# Nanobody swaps against a phage gp6-like head-tail connector protein

Target, a phage gp6-like head-tail connector protein from Bacillota: MDKKVIDNLIDEIRKEKFIPFYYEDSSIRNNIREGNYRLTKLVGTIDYDEDLTARALLKNYVLYAYNSRTDEFFENYSDEILSWQMDKVPLIKNDEEN

Starting binder, a 126-residue nanobody (VHH): EVQLLESGGGLVQPGGSLRLSCAASGFTFSDYDMSWVRQAPGKGPEWVSGIEGDTGTTYYADSVQGRFTISRDNSKNTLYLQMNSLRAEDTAVYYCARYDGFYIPGGTGIAALLSRGQGTLVTVSS

Predicted starting complex, target first:
Amino acid sequence: MDKKVIDNLIDEIRKEKFIPFYYEDSSIRNNIREGNYRLTKLVGTIDYDEDLTARALLKNYVLYAYNSRTDEFFENYSDEILSWQMDKVPLIKNDEEN
Amino acid sequence: EVQLLESGGGLVQPGGSLRLSCAASGFTFSDYDMSWVRQAPGKGPEWVSGIEGDTGTTYYADSVQGRFTISRDNSKNTLYLQMNSLRAEDTAVYYCARYDGFYIPGGTGIAALLSRGQGTLVTVSS
């Protein structure tokens, strides 16, 4: 994951999720790396500048990780994750061969 | 190459029944957990039911529990969904889905969705 993308996400997450200043950037960075690992396991490589759904999912994952509730993230976002996976996975065409 | 072909959709009255099939090829069917996912018009997709490849253990969404039955025939590489007591809200495109790893609905064991078919339309109309 590009360092510039991570740094921008840290700034966005602090502002959007109201993360207090005493929670270190290094902790947010670790949560971003963990979230990216978990999400790429579900759909493969992610471009967070192009895939805004993935970007939103990652930011919410980091909020849940900040609250030590990552188990609740996957449960609470299961519909959004399924929708995202359905859009990302290649359509397996039915070959009605001629 | 992996193929998943859904069939058995159609128009049915409320209270009626349908049986969906998914013919699978291009992979070792018994090695993979399979599920049905549906998408109603104008709504996001909804996981309906799943079945494990190795144990045959079945799982159902609350919305279909007691009305739908998932099954598989590993000798025919086919996944089934028996749908009984159909309601208007069951109207959707139903997709056959293949997973990498163990799927636990609503749990922490979210698995990768590897492939899905084009879907088959079920319309429940009064």

The site on the target spans helical residues, including K41, L42, F74, E75, L82, Q85 and M86, and a loop stretch from V89 to N94. The binder meets it with CDR3 and with framework residues such as V37, P45 and R116. Numbering is sequential along each chain, with no antibody scheme applied.

All structures and effects on binding here are computed, and none is measured. Each trial alters the reference, meaning the best design so far, and every swap lies in the binder's CDR3.

## Trial 1: I110A/A111K

Would one anticipate I110A/A111K to bind less well than the starting design?

Prediction: Yes, weaker binding is anticipated. Binder I110 originally rests against target L42 and F74, and the A111 backbone hydrogen-bonds to target Q85. The variant cannot be placed reliably. Lost hydrophobic bulk or a poorly accommodated lysine could each be responsible.

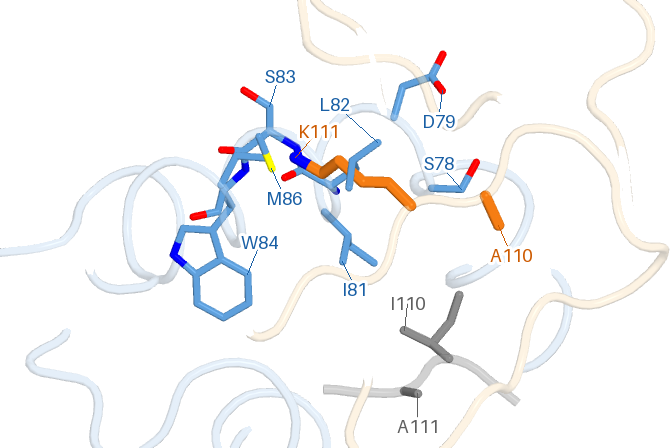
I110A/A111K laid onto the earlier pose near target L82 and M86, with old side chains gray, new ones orange and target residues blue. Only one of the repeated predictions is pictured each time, with dashes for its possible hydrogen bonds; only those that persist from model to model count as bonds in the text.

## Trial 2: Y99V/T108K

What would you expect Y99V/T108K to do to binding strength, if anything?

Prediction: Probably strengthen it. Binder Y99 grazes target L82 and T108 lies against target D71, whereas neither replacement holds a steady contact. Binder I110 also loses target L42, and binder S115 loses target I92. These losses do not explain the gain, and neither swap can be credited alone. Both carry forward into the new reference.

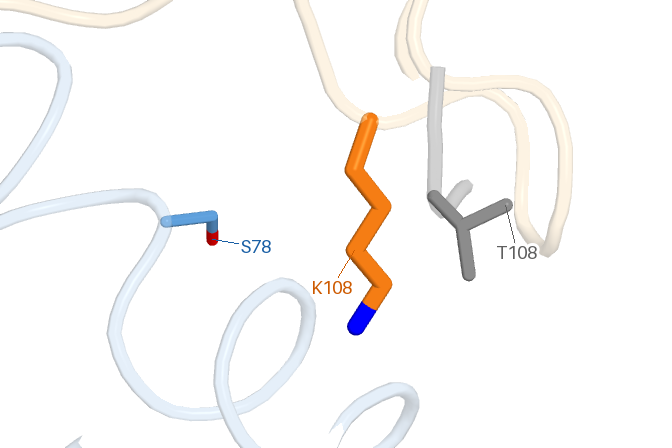
T108K near target S78, with the old binder laid onto the new pose.

## Trial 3: L113N

Does L113N sacrifice binding strength?

Prediction: Yes, a great deal of predicted strength is lost. Binder L113 nestles among target Q85, M86 and V89, but with asparagine no dependable pose emerges. A polar amide is probably ill suited to this largely greasy patch, where it would shed water with little compensation.

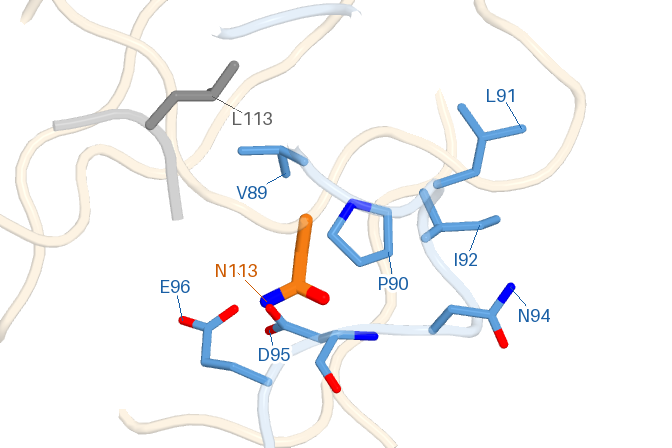
L113N laid onto the earlier pose, with target V89, L91 and I92.

## Trial 4: Y103G/A112F

Would one anticipate Y103G/A112F to bind less well than the reference?

Prediction: Yes, weaker binding is anticipated. Glycine removes binder Y103's contact with target F74. Binder A112 only brushes target K41, L42 and Q85, while F112 presses against K41, L42 and V43. Contacts also appear elsewhere, including binder P105 with target F74. The cost may come from the missing ring, the added bulk or both.

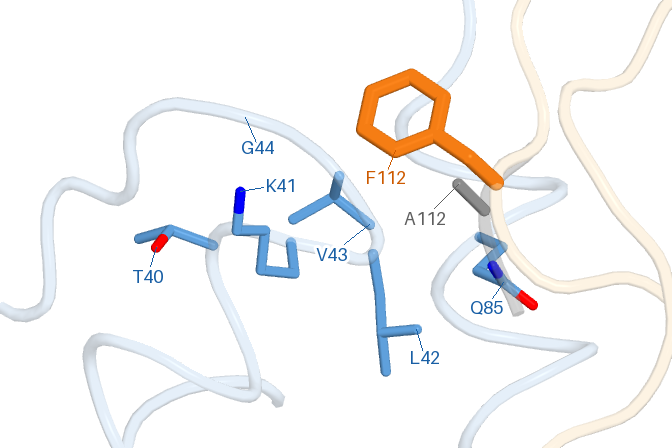
A112F beside target K41, L42 and V43.

## Trial 5: L113W

What effect, if any, would you expect from L113W?

Prediction: Probably weaker binding. Tryptophan keeps leucine's contacts with target Q85, M86 and V89, reaches L82 and forms a backbone-to-backbone hydrogen bond with L42. However, binder V37 loses target M86. The large ring may gain its own contacts at the expense of framework packing.

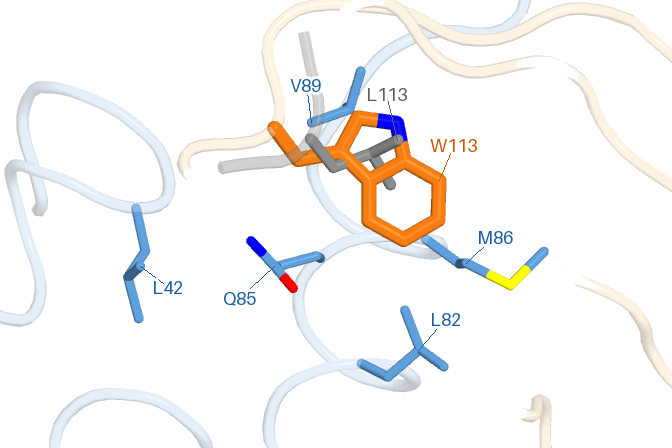
L113W among target L42, L82, Q85, M86 and V89.

## Trial 6: R98K/L113V

Does R98K/L113V sacrifice binding strength?

Prediction: Yes, modelled strength falls sharply. Binder position 98 has no stable target contact with either side chain. V113 retains target Q85 and V89 but loses M86. Valine's shorter reach is a plausible cause, although an indirect effect of R98K cannot be excluded.

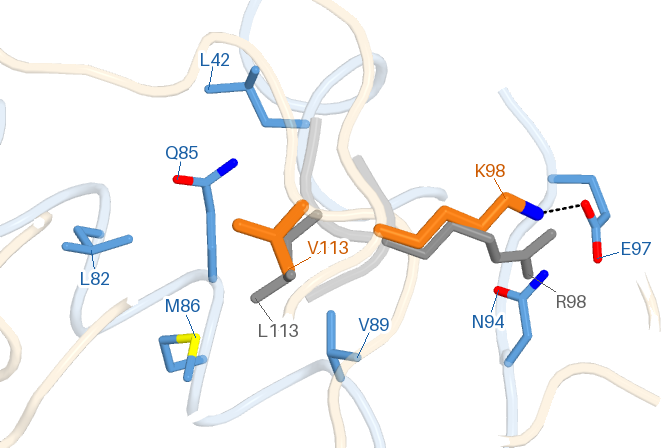
R98K/L113V with target residues including Q85, M86 and V89.

## Trial 7: I110Y

Should I110Y be expected to bind less well than the reference?

Prediction: Yes, far weaker binding is expected. In the reference, binder I110 sits against target L82, while the tyrosine variant has no trustworthy placement. A rigid ring tipped with a hydroxyl may not fit the space that isoleucine occupies.

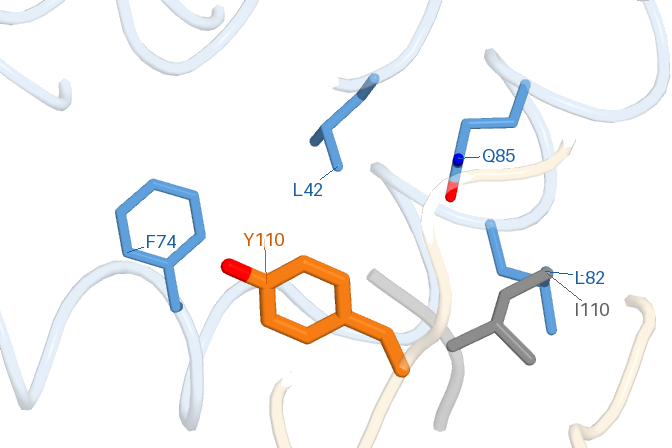
I110Y with target L42, F74, L82 and Q85.

## Trial 8: A112V

What would you expect A112V to do to binding?

Prediction: Probably weaken it. Like alanine, valine only skims target K41, L42 and Q85, and binder P105 gains target F74. The contacts leave the decline unexplained, though branching close to the backbone could strain the loop.

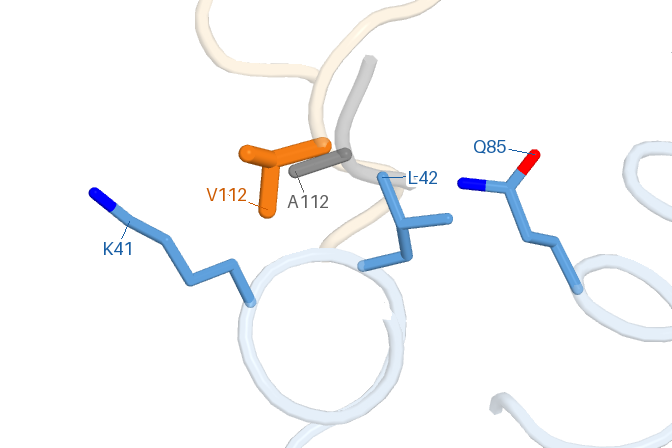
A112V beside target K41, L42 and Q85.

## Trial 9: L113I

Does L113I give up any binding strength?

Prediction: No, computed strength is about preserved. Isoleucine meets the same target residues as leucine, Q85, M86 and V89, presumably because it offers similar hydrophobic bulk. New contacts elsewhere, including binder Y103 with target L42, bring no clear advantage. The reference keeps leucine.

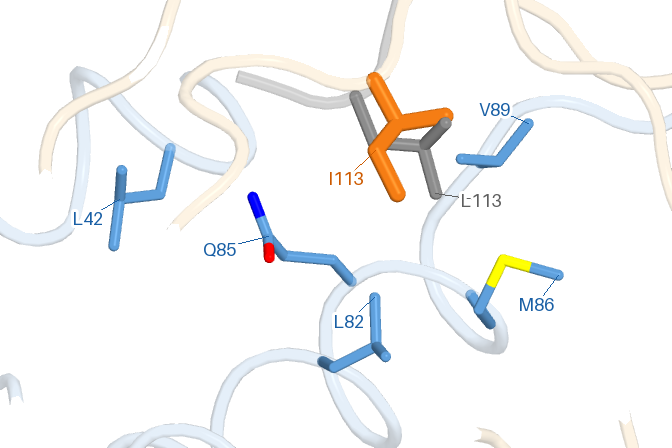
L113I among target Q85, M86 and V89.

## Trial 10: A112T/L113F

Would one anticipate A112T/L113F to bind less well than the reference?

Prediction: Yes, weaker binding is anticipated. In place of alanine's light touch, binder T112 hydrogen-bonds to the target K41 backbone and leans on L42. Binder F113 adds target L82 to leucine's partners. The richer contacts do not account for the loss, and either larger side chain could be at fault.

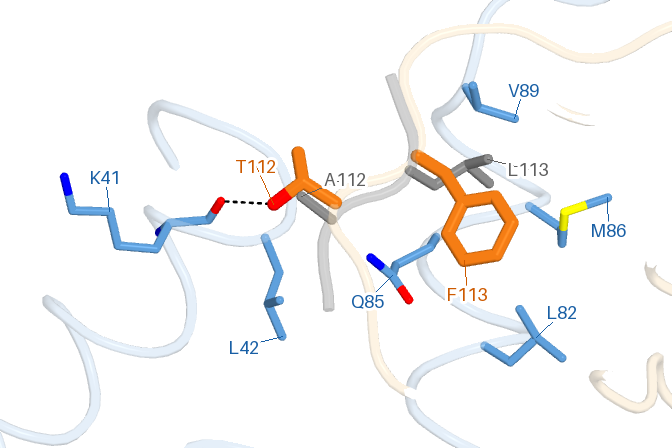
A112T/L113F with target K41, L42, L82 and M86.

## Trial 11: L113T

How would you expect L113T to affect binding, if at all?

Prediction: It probably weakens it. Threonine keeps target Q85 and V89 and gains a main-chain hydrogen bond with L42, but no longer reaches M86. Being shorter and more polar than leucine, it likely covers this patch less well.

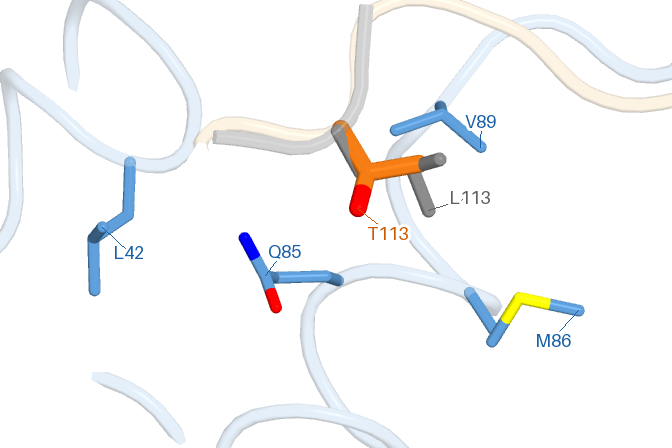
L113T with target L42, Q85, M86 and V89.

## Trial 12: L114T

Does L114T sacrifice binding strength?

Prediction: Yes, predicted strength drops. Binder L114 merely grazes target V89, and threonine grazes V89 and P90. Yet the binder shifts position, and its L113 loses target M86. This suggests that a residue with little direct contact can help to seat its neighbour.

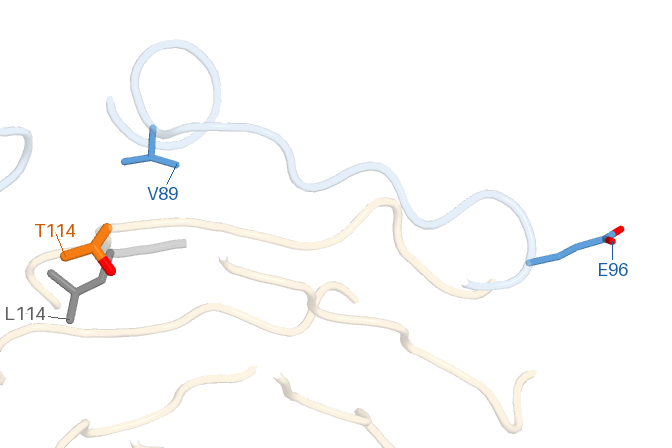
L114T with target V89 and E96.

## Trial 13: R98K/P105V

Would one anticipate weaker binding from R98K/P105V than from the reference?

Prediction: No, comparable binding is anticipated. Binder position 98 still has no steady partner. P105 just brushes target E75, whereas valine lies against D71, F74 and E75. Binder Y103 gains a hydrogen bond to target R38, while binder L113 loses target M86. Gains and losses may cancel, and neither swap is kept.

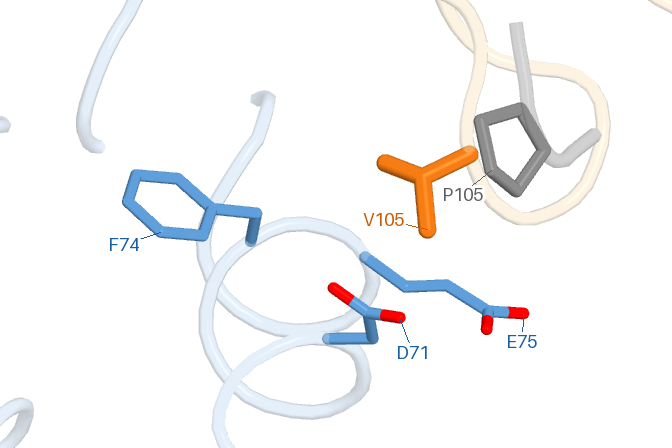
P105V beside target D71, F74 and E75.

## Trial 14: A112D

What would you expect A112D to do to binding strength?

Prediction: Probably weaken it greatly. Aspartate makes the same faint contacts as alanine with target K41, L42 and Q85, and no salt bridge to K41 appears. Contacts alone do not explain the drop, but an unpaired charge beside hydrophobic L42 could be costly.

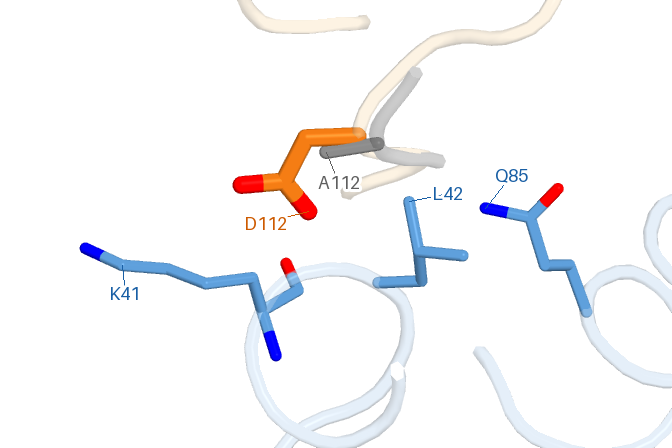
A112D beside target K41, L42 and Q85.

## Trial 15: L113Y

Does L113Y cost binding strength?

Prediction: No, modelled strength is roughly maintained. Tyrosine keeps target M86 and trades Q85 and V89 for L82. Binder V37 and Y95 lose their packing with target M86, and R116 loses its hydrogen bond there. Meanwhile, binder I110 and A112 gain target L42, which may compensate. Leucine stays in the reference.

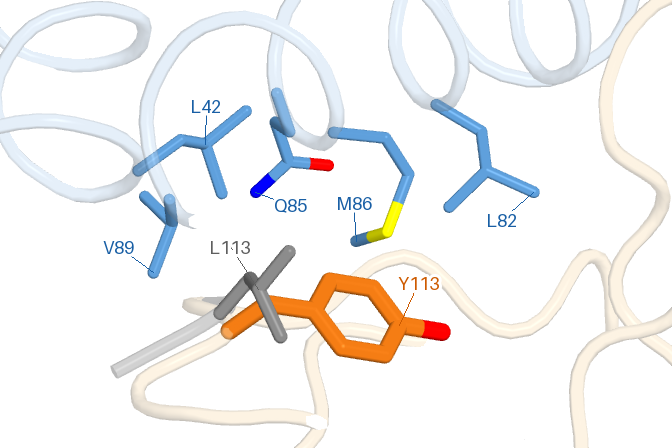
L113Y among target L42, L82, Q85, M86 and V89.

## Trial 16: P105E

Would one anticipate P105E to bind less well than the reference?

Prediction: Yes, weaker binding is anticipated. Proline skims target E75, and glutamate only skims D71, F74 and E75. The changes elsewhere match those of R98K/P105V, which points to a local cause, perhaps repulsion from the target's acidic D71 and E75.

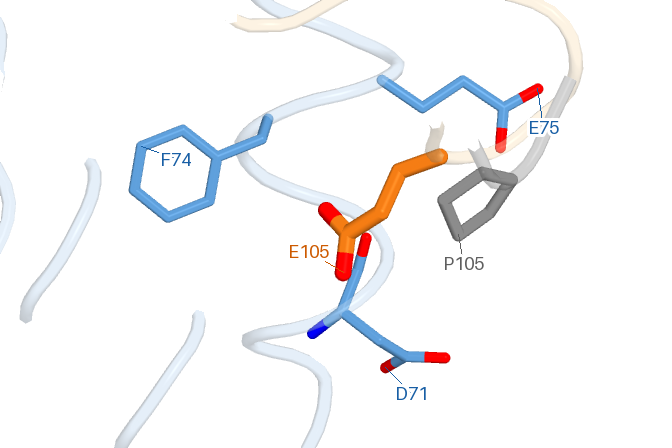
P105E beside target D71, F74 and E75.

## Trial 17: L114D/S115R

What effect, if any, would you expect from L114D/S115R?

Prediction: Probably much weaker binding. Binder L114 and S115 each lightly touch target V89, and the variant yields no reliable pose. Two charges near a hydrophobic stretch of the target may be disruptive, but their separate effects are unknown.

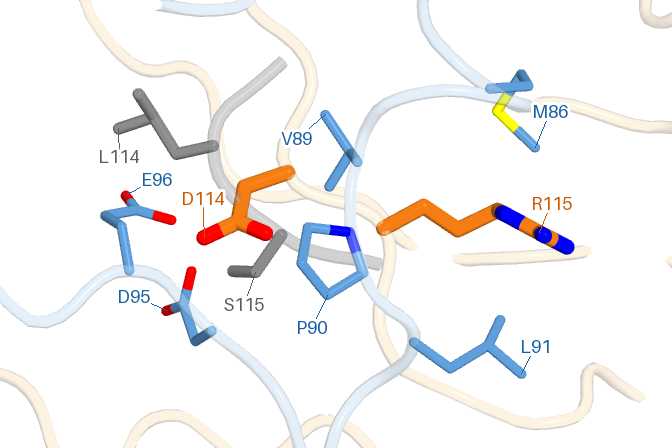
L114D/S115R laid onto the earlier pose near target V89, P90 and L91.

## Trial 18: Y103F

Does Y103F sacrifice binding strength?

Prediction: No, predicted strength improves. Phenylalanine preserves tyrosine's contact with target F74. Binder P105 now settles against target F74 and E75, and binder K108 against target S78. Removing the hydroxyl may let the ring and its loop sit more snugly on the helix. The swap is kept.

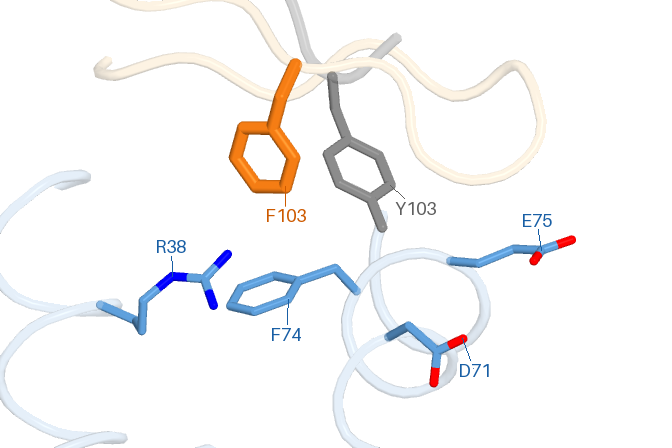
Y103F with target R38, D71, F74 and E75.

## The resulting design

The best design overall carries Y99V/Y103F/T108K: EVQLLESGGGLVQPGGSLRLSCAASGFTFSDYDMSWVRQAPGKGPEWVSGIEGDTGTTYYADSVQGRFTISRDNSKNTLYLQMNSLRAEDTAVYYCARVDGFFIPGGKGIAALLSRGQGTLVTVSS

It is predicted to bind far better than the start, and its interface is modelled with moderate confidence.

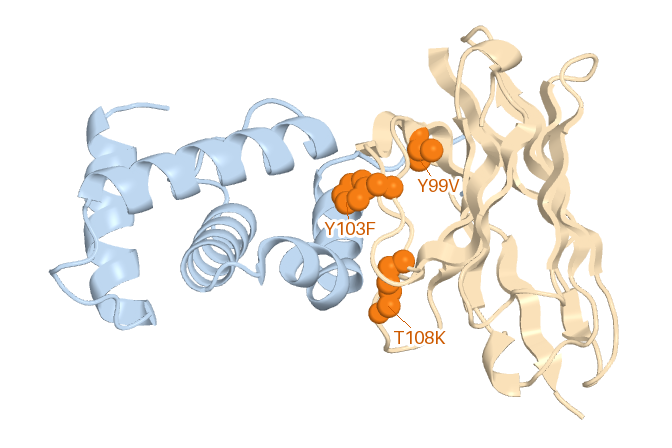
The whole final complex, with the target pale blue, the binder pale orange and the Y99V/Y103F/T108K side chains as orange spheres.

## What this target wants from a binder

The predictions favor a mostly hydrophobic CDR3 surface, supported by framework residues V37, P45, Y95, R116 and Q118 around target L82, M86 and L91. Backbone hydrogen bonds from binder A111 to target Q85 and from binder L113 to target L42 accompany this packing.

At binder 113, facing target Q85, M86 and V89, they favor leucine, with isoleucine or tyrosine about equal. Asparagine, threonine and tryptophan fare worse, as do valine and phenylalanine in paired swaps. They also favor small, neutral alanine at 112, isoleucine over tyrosine at 110, leucine at 114, and phenylalanine at 103 against target F74. Binder V99 and K108 are supported only as a pair.

The predictions argue against acidic side chains at binder 105 and 112, extra bulk at 112, and the charged L114D/S115R combination. They also warn against judging a swap by added contacts alone, since several variants touch more of the target yet are expected to bind less well.